Designing a minibinder against a Paenibacillus DUF309 domain-containing protein

Target sequence: MRTSYDRLFIRFLKLFNEHRDYYTCHDVMEELWLEEGRKPFYQGLLQVAVGLHHWHHRNTAGAIKLWEAALHKLAPYPDICMGIELGIVRVETALLLEIVSSEEGAQAEPRDITIPIIDVELMQLVSLDDIDLSLD

Starting binder: MSEEDRELLERLQRLAAEALARIYAGDPEIARRAIRHRHRAFRRTVEQGRPRGILEEIEAGLERIVAALREGMEPEEGREELYDVLSLFMLYD

A model of the two together, with the target as the first chain:
Amino acid sequence: MRTSYDRLFIRFLKLFNEHRDYYTCHDVMEELWLEEGRKPFYQGLLQVAVGLHHWHHRNTAGAIKLWEAALHKLAPYPDICMGIELGIVRVETALLLEIVSSEEGAQAEPRDITIPIIDVELMQLVSLDDIDLSLD
Amino acid sequence: MSEEDRELLERLQRLAAEALARIYAGDPEIARRAIRHRHRAFRRTVEQGRPRGILEEIEAGLERIVAALREGMEPEEGREELYDVLSLFMLYD
Repeated sequence: MRTSYDRLFIRFLKLFNEHRDYYTCHDVMEELWLEEGRKPFYQGLLQVAVGLHHWHHRNTAGAIKLWEAALHKLAPYPDICMGIELGIVRVETALLLEIVSSEEGAQAEPRDITIPIIDVELMQLVSLDDIDLSLD
Repeated sequence: MSEEDRELLERLQRLAAEALARIYAGDPEIARRAIRHRHRAFRRTVEQGRPRGILEEIEAGLERIVAALREGMEPEEGREELYDVLSLFMLYD
């Protein structure tokens, strides 16, 4: 079924890629993760987002801890998974982990990750404003 | 759920409600939504049988945040401290 993506997953991608609102990403994906029996896939993406929040707020120790856990959770999944390029997300997360862990890490400017969306249905769903207005 | 689980859930929910009410004192609607979300998340976690050690660490963190907010910690700092404590939530399963 082409409409099998959960509204919370769609909203997470929009918050993550377009709004860079990693704080709200936490609430949205936490809800999905708990609804889906704590699947490691959702947990790993949640941890990528929370780690980015911590880095942008100068908590490099928090970012390191979360990204190490995220890479562990995401490692078993295919490079293309749930309509996204998860392999790219893993590579970029590992790069940021290396930067933040380095001697210069505390002074590095925070960066973002973009989750590449490859499924056309998912791209279209993430572009819809109505999904963003579906609150409560 | 066991009586012990129910008591832990009630403590977590009470602490989170106070922290969020103080953090979002300027916007009661935001506070209400944040409290509702947190209450649901804790309930689901307790019902799913999450390790008690981590929930007790979260409880202790919430106690420190509430105490600091009562003593004048700025709401934005409280919001970030809360985010730190809740990050423990996702390190286990």

All structures and effects on binding described here are predicted by computation, and none has been measured.

1. What happens when binder arginine 38 changes to histidine and alanine 41 to aspartate, given that Arg38 forms a salt bridge with target Glu30 and Ala41 grazes target Glu30 and Leu34? The variant ranks far lower than the start and has no reliable bound arrangement. Removing a positive charge and adding a negative one beside an acidic patch probably causes repulsion, though the two effects cannot be separated.

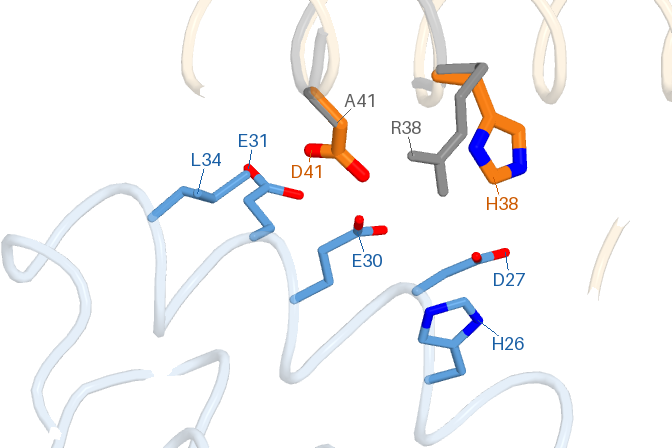
Arginine 38 to histidine and alanine 41 to aspartate, overlaid on the earlier pose near target Glu30 and Leu34, with old side chains gray, new ones orange and target residues blue. Here and below, any dashes link polar atoms that lie close in one sampled model; the description keeps to bonds found in a majority of the models.

2. Binder Arg38 pairs with target Glu30, while binder Arg50 lies in a loop near the like charge of the target's own Arg38. What follows from mutating binder arginine 38 to valine and arginine 50 to glutamine? Predicted binding diminishes sharply, and the binder cannot be placed with confidence. Both variants so far remove the bridge to Glu30, which suggests it matters, although neither tests it alone.

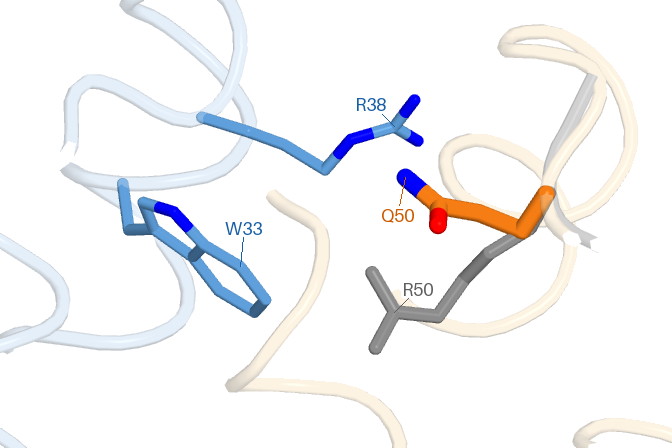
Arginine 50 to glutamine, overlaid on the earlier pose beside target Trp33 and Arg38.

3. Tyr83, on binder helix 4, rests against target Tyr23, His26, Val50, His53 and His54 and hydrogen-bonds to the Tyr22 backbone. How does tyrosine 83 to phenylalanine fare? It is predicted to boost binding greatly, giving the best design so far. The ring keeps its packing partners without the hydrogen bond, while binder Arg36 and Met90 lose contact with target Asp136 and Trp33, respectively. Burying the hydroxyl in this pocket may cost more than its bond repays.

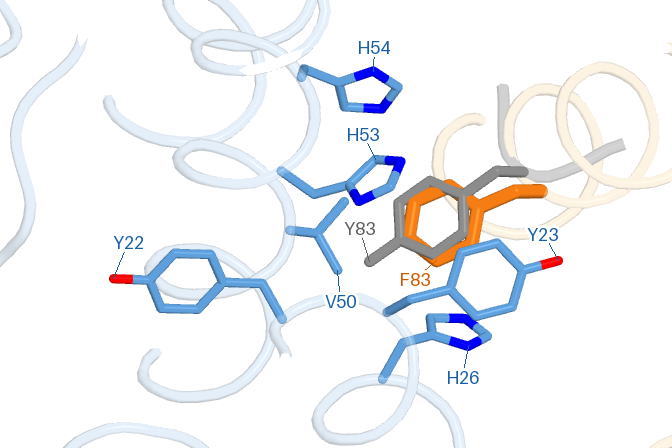
Tyrosine 83 to phenylalanine among target Tyr22, Tyr23, His26, Val50, His53 and His54.

4. With Phe83 in place, what comes of changing binder glycine 49 to serine and arginine 79 to phenylalanine? Gly49 is a loop residue with no lasting target contact, whereas Arg79 lies against target Tyr23 and hydrogen-bonds to it through the binder backbone. The modelled interaction gets much weaker. Phe79 still meets Tyr23 but lacks the bond, and Ser49 finds no partner. The lost bond may be responsible, or the loop may need glycine's flexibility.

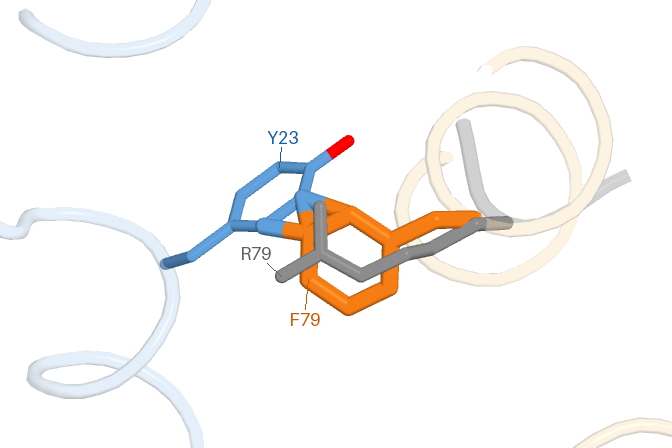
Arginine 79 to phenylalanine beside target Tyr23.

5. Binder Ala41 only brushes target Glu30 and Leu34, and binder Leu88 makes no steady contact. Where does alanine 41 to isoleucine with leucine 88 to tyrosine rank? It ranks higher, and both mutations are carried forward. Ile41 fits against target Glu30, Glu31 and Leu34, while Tyr88 stays off the target. Binder Met90 regains target Trp33, binder Ser87 trades a hydrogen bond to target His54 for contact with Val50, and binder Arg44 leaves target Leu34. Isoleucine plausibly fills a gap, but its contribution is not isolated.

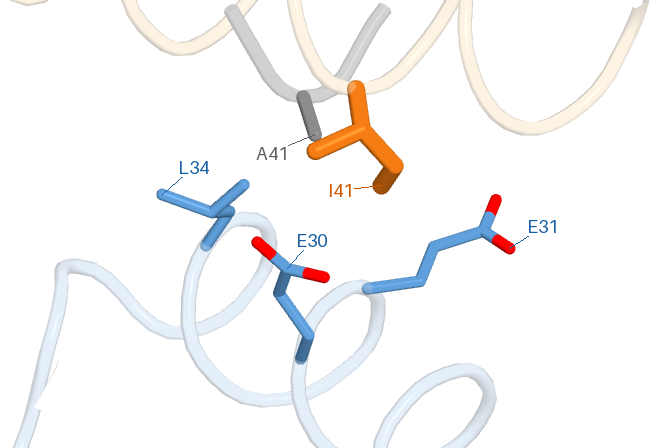
Alanine 41 to isoleucine beside target Glu30, Glu31 and Leu34.

6. What if binder glutamine 48 changes to histidine and serine 87 to proline? Gln48 hydrogen-bonds to target Arg38 and the Leu34 backbone, and Ser87 sits against target Val50. The pair is predicted to diminish binding severely, leaving no dependable model of the complex. Proline lacks the backbone hydrogen that a helix needs and probably distorts helix 4, and losing the glutamine's bonds may add to the cost.

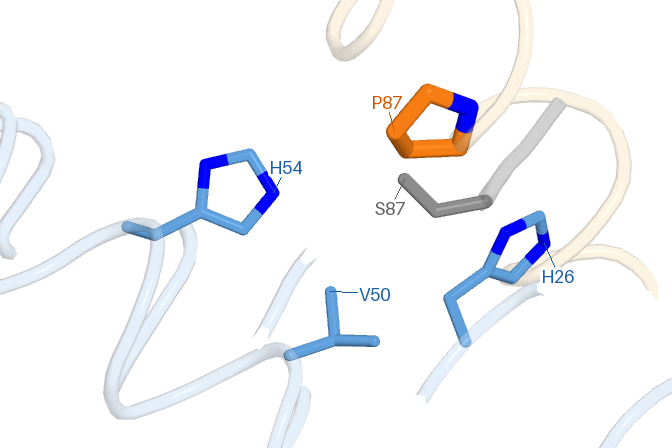
Serine 87 to proline near target His26, Val50 and His54.

7. Binder Arg44 forms salt bridges with target Glu31 and Glu35, and binder Arg79 has its packing and backbone bond with target Tyr23. What is the effect of arginine 44 to asparagine with arginine 79 to leucine? This variant ranks far lower. Asn44 merely skims target Leu34, and Leu79 touches Tyr23 without the bond. Contacts also shift around binder Ile41, Gln48 and Arg50. The missing salt bridges and backbone bond are likely causes, in unknown shares.

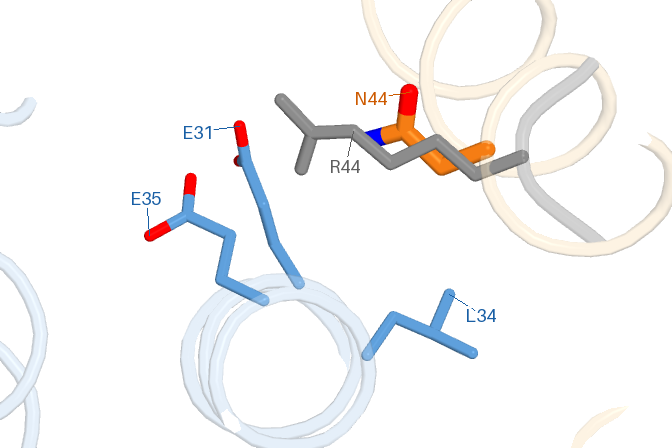
Arginine 44 to asparagine near target Glu31, Leu34 and Glu35.

8. Binder Met90 nestles against target Trp33 and Leu46, and its backbone hydrogen-bonds to target Gln43 and Gln47. What does methionine 90 to leucine do? Predicted binding is about unchanged, so methionine stays. Leu90 keeps those contacts and adds packing with target Gln47, Val50 and Leu66, while binder Glu80 leaves target His57. The pocket seems to accept either hydrophobic side chain, and extra contacts need not bring a gain.

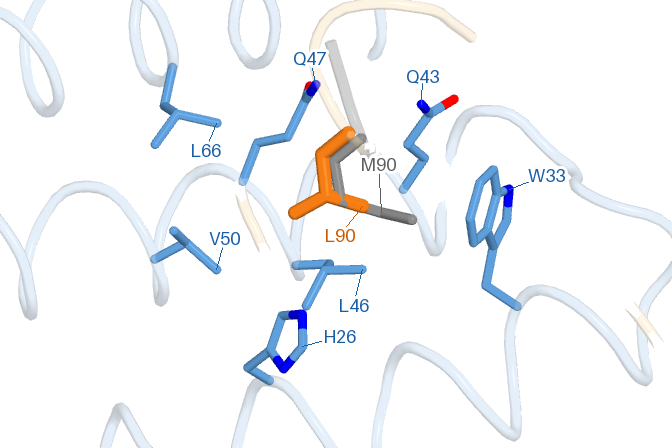
Methionine 90 to leucine among target Trp33, Gln43, Leu46, Gln47, Val50 and Leu66.

9. How does the binder respond to leucine 82 to lysine with phenylalanine 83 to alanine? Leu82 hardly reaches target Tyr23, while Phe83 sits among target Tyr23, His26, Val50, His53 and His54. The modelled interaction gets far weaker, and no trustworthy pose emerges. Alanine would leave the ring's pocket largely empty, which is the likelier explanation, though the new lysine may contribute.

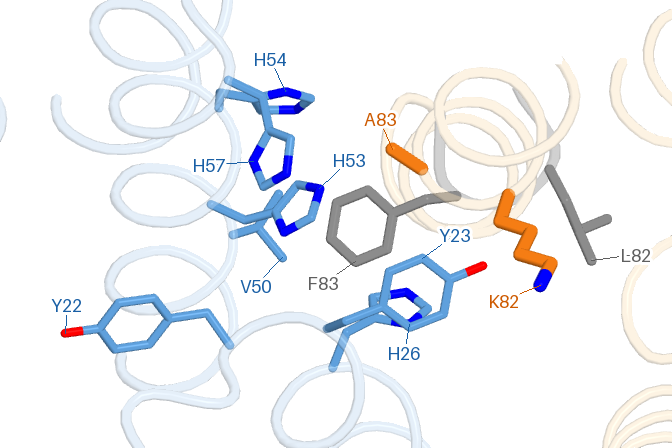
Leucine 82 to lysine and phenylalanine 83 to alanine, overlaid on the earlier pose near target Tyr23, His26, Val50 and His53.

10. In the best design so far, binder Arg36 again bridges to target Asp136, and binder Leu86 lightly touches target His26. What results from arginine 36 to asparagine with leucine 86 to aspartate? The variant ranks lower. Asn36 has no steady partner, Asp86 still only grazes His26, and binder His37, Arg50 and Glu80 each lose a contact. Both mutations make the binder more negative, which may suit this acidic target poorly.

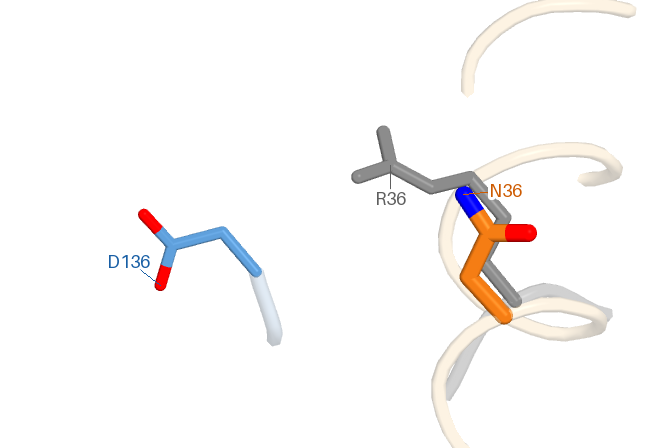
Arginine 36 to asparagine near target Asp136.

11. Binder His37 leans on target Asp27 and Leu135 and hydrogen-bonds to target Glu31 and the Asp27 backbone. How does histidine 37 to arginine compare? It ranks about level, and histidine is retained. Arg37 stays against Asp27 and forms a salt bridge with Glu31, but binder Arg44 loses its own bridge to that glutamate. One charge pair apparently just replaces another.

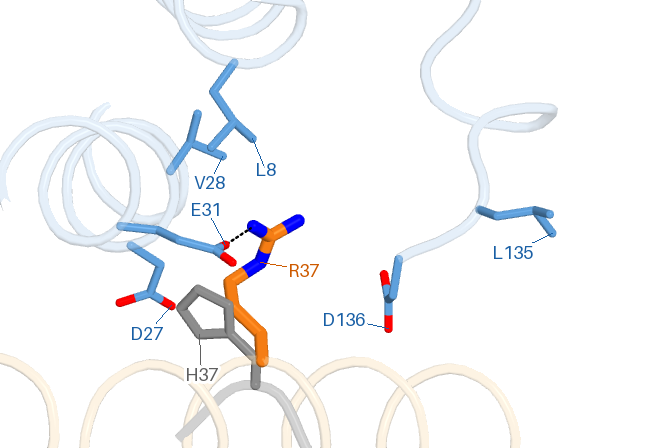
Histidine 37 to arginine near target Asp27, Glu31 and Leu135.

12. What happens on mutating binder glutamate 80 to lysine, where Glu80 hydrogen-bonds to target His53 and lies against His57? The mutation is predicted to diminish binding. Lys80 loses the bond and scarcely reaches His57. Glutamate can accept a hydrogen bond from histidine and charged lysine cannot, which probably explains the preference.

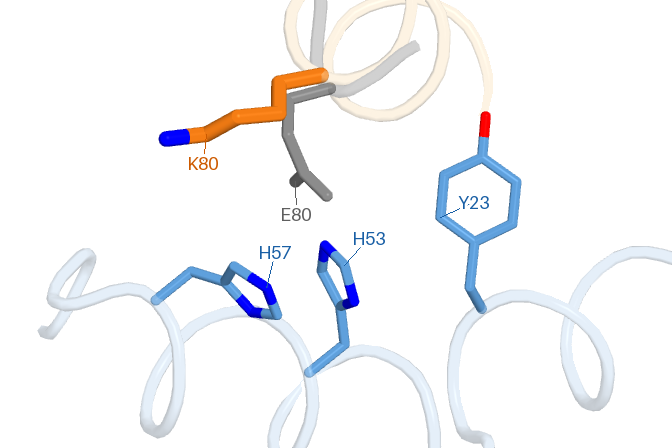
Glutamate 80 to lysine near target Tyr23, His53 and His57.

13. Binder Arg50 presses against target Arg38 despite their like charges, and binder Phe89 now only brushes target Glu30. What comes of arginine 50 to methionine with phenylalanine 89 to proline? The modelled interaction gets stronger, making this the best design so far. Met50 keeps the packing without the charge, and Pro89 has no steady target contact. Binder Gln48, Ser87 and Leu91 gain contact with target Leu34, His26 and Leu46, respectively, while a few contacts go, including that of binder Phe83 with target His54. Relief of repulsion is a plausible reason, though proline may also reshape the end of helix 4.

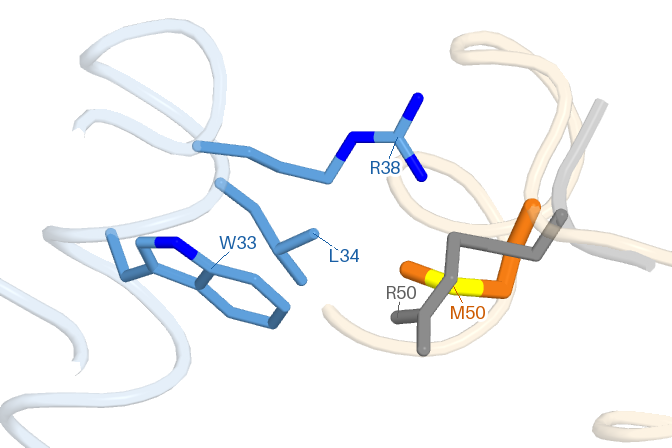
Arginine 50 to methionine near target Trp33, Leu34 and Arg38.

14. What is the effect of binder alanine 34 to tryptophan with leucine 91 to phenylalanine? Ala34 has no lasting contact, whereas Leu91 sits among target Gln43, Leu46, Gln47, Val50 and Leu66, its backbone bonded to Gln47. The variant ranks lower. Trp34 reaches target Tyr23, Asp27 and Leu135, and binder Arg33 gains a hydrogen bond to target Ser134, but Phe91 meets only target Lys65 and Leu66. The ring may be too bulky for the leucine's pocket.

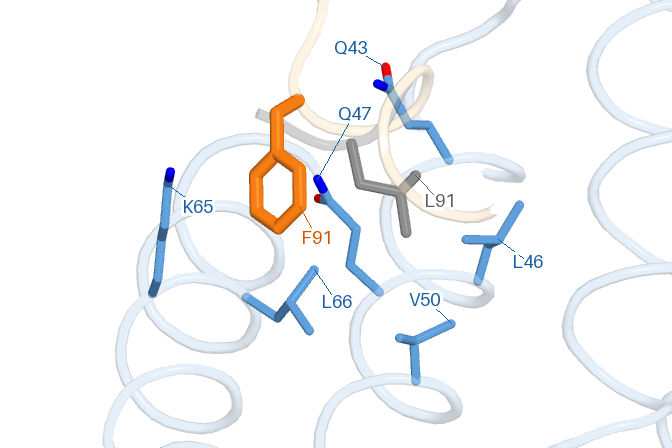
Leucine 91 to phenylalanine near target Leu46, Gln47, Val50, Lys65 and Leu66.

15. Binder Leu91 occupies that same pocket, and Tyr92, in the binder's terminal loop, rests on target Lys65 and Leu66. How does leucine 91 to phenylalanine fare alongside tyrosine 92 to phenylalanine? Predicted binding diminishes. Phe91 again settles on Lys65 and Leu66, and Phe92 has no steady contact. Seeing the same displacement twice supports a preference for leucine at 91, though neither variant changes it alone.

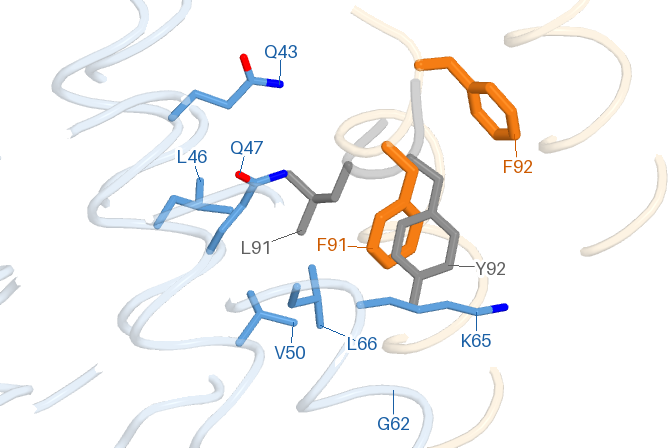
Leucine 91 to phenylalanine and tyrosine 92 to phenylalanine near target Leu46, Val50, Lys65 and Leu66.

16. Binder Arg40 forms a salt bridge with target Glu31 and a hydrogen bond to the Leu135 backbone, while binder Arg79 holds target Tyr23. Where does arginine 40 to leucine with arginine 79 to leucine rank? It ranks far lower, with no convincing placement on the target. Leucine cannot make Arg40's polar contacts, which may explain the drop. Every replacement of Arg79 also accompanies a large predicted loss, but always with a second mutation.

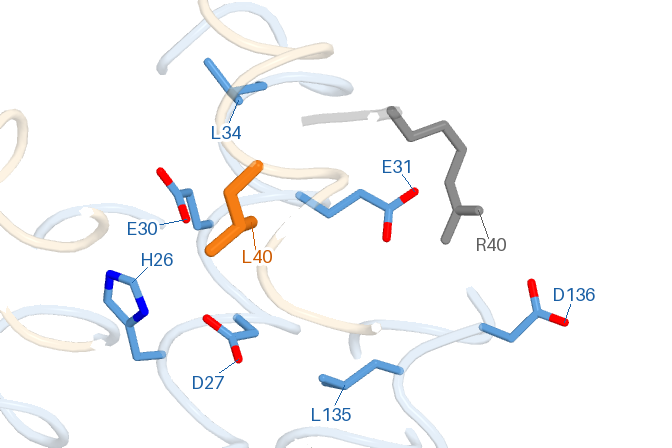
Arginine 40 to leucine, overlaid on the earlier pose near target Glu31, Leu135 and Asp136.

17. What follows from binder arginine 33 to asparagine with glycine 49 to arginine, when Arg33 just skims target Asp136 and Gly49 has no steady partner? The modelled interaction stays about the same, and neither mutation is kept. Neither new residue engages the target, and contacts elsewhere show both gains and losses. These positions appear tolerant, which hints that the drop in variant 4 owes more to losing Arg79 than Gly49.

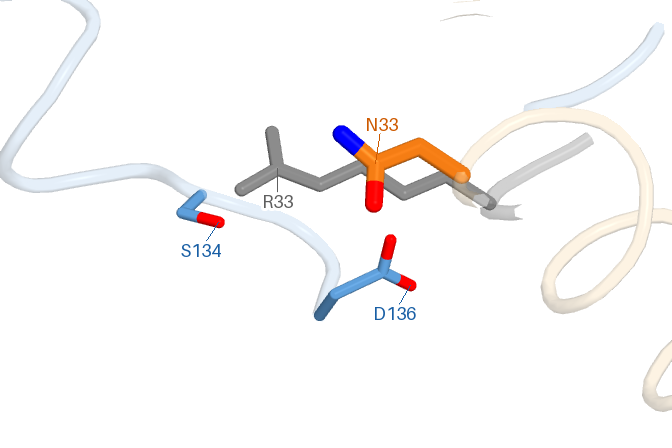
Arginine 33 to asparagine near target Ser134 and Asp136.

The best design overall is variant 13, which ranks far higher than the start and has a confidently predicted interface. It carries alanine 41 to isoleucine, arginine 50 to methionine, tyrosine 83 to phenylalanine, leucine 88 to tyrosine and phenylalanine 89 to proline.

Final binder: MSEEDRELLERLQRLAAEALARIYAGDPEIARRAIRHRHRIFRRTVEQGMPRGILEEIEAGLERIVAALREGMEPEEGREELFDVLSYPMLYD

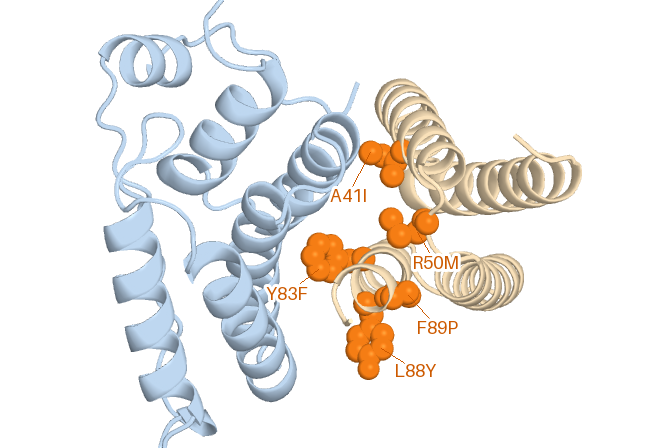
The final complex, with the target pale blue, the binder pale orange and side chains that differ from the start as orange spheres.

On binder helix 2, the predictions favor arginines at 38, 40 and 44 facing target Asp27, Glu30, Glu31 and Glu35, with histidine or arginine at 37 and a hydrophobic isoleucine at 41. Nearby, they favor binder Gln48 bonded to the target's Leu34 backbone, and an uncharged methionine at 50 against target Arg38.

On binder helix 4, the clearest preference is for phenylalanine at 83, in the pocket lined by target Tyr23, His26, Val50 and His53. Around it, the predictions favor arginine at 79, a hydrogen-bond-accepting glutamate at 80, methionine or leucine at 90, and leucine at 91 followed by tyrosine at 92. They disfavor lysine at 80 and, judging from paired mutations, removing helix 2's salt bridges, aspartate at 41 or 86, alanine at 83, proline at 87 and phenylalanine at 91.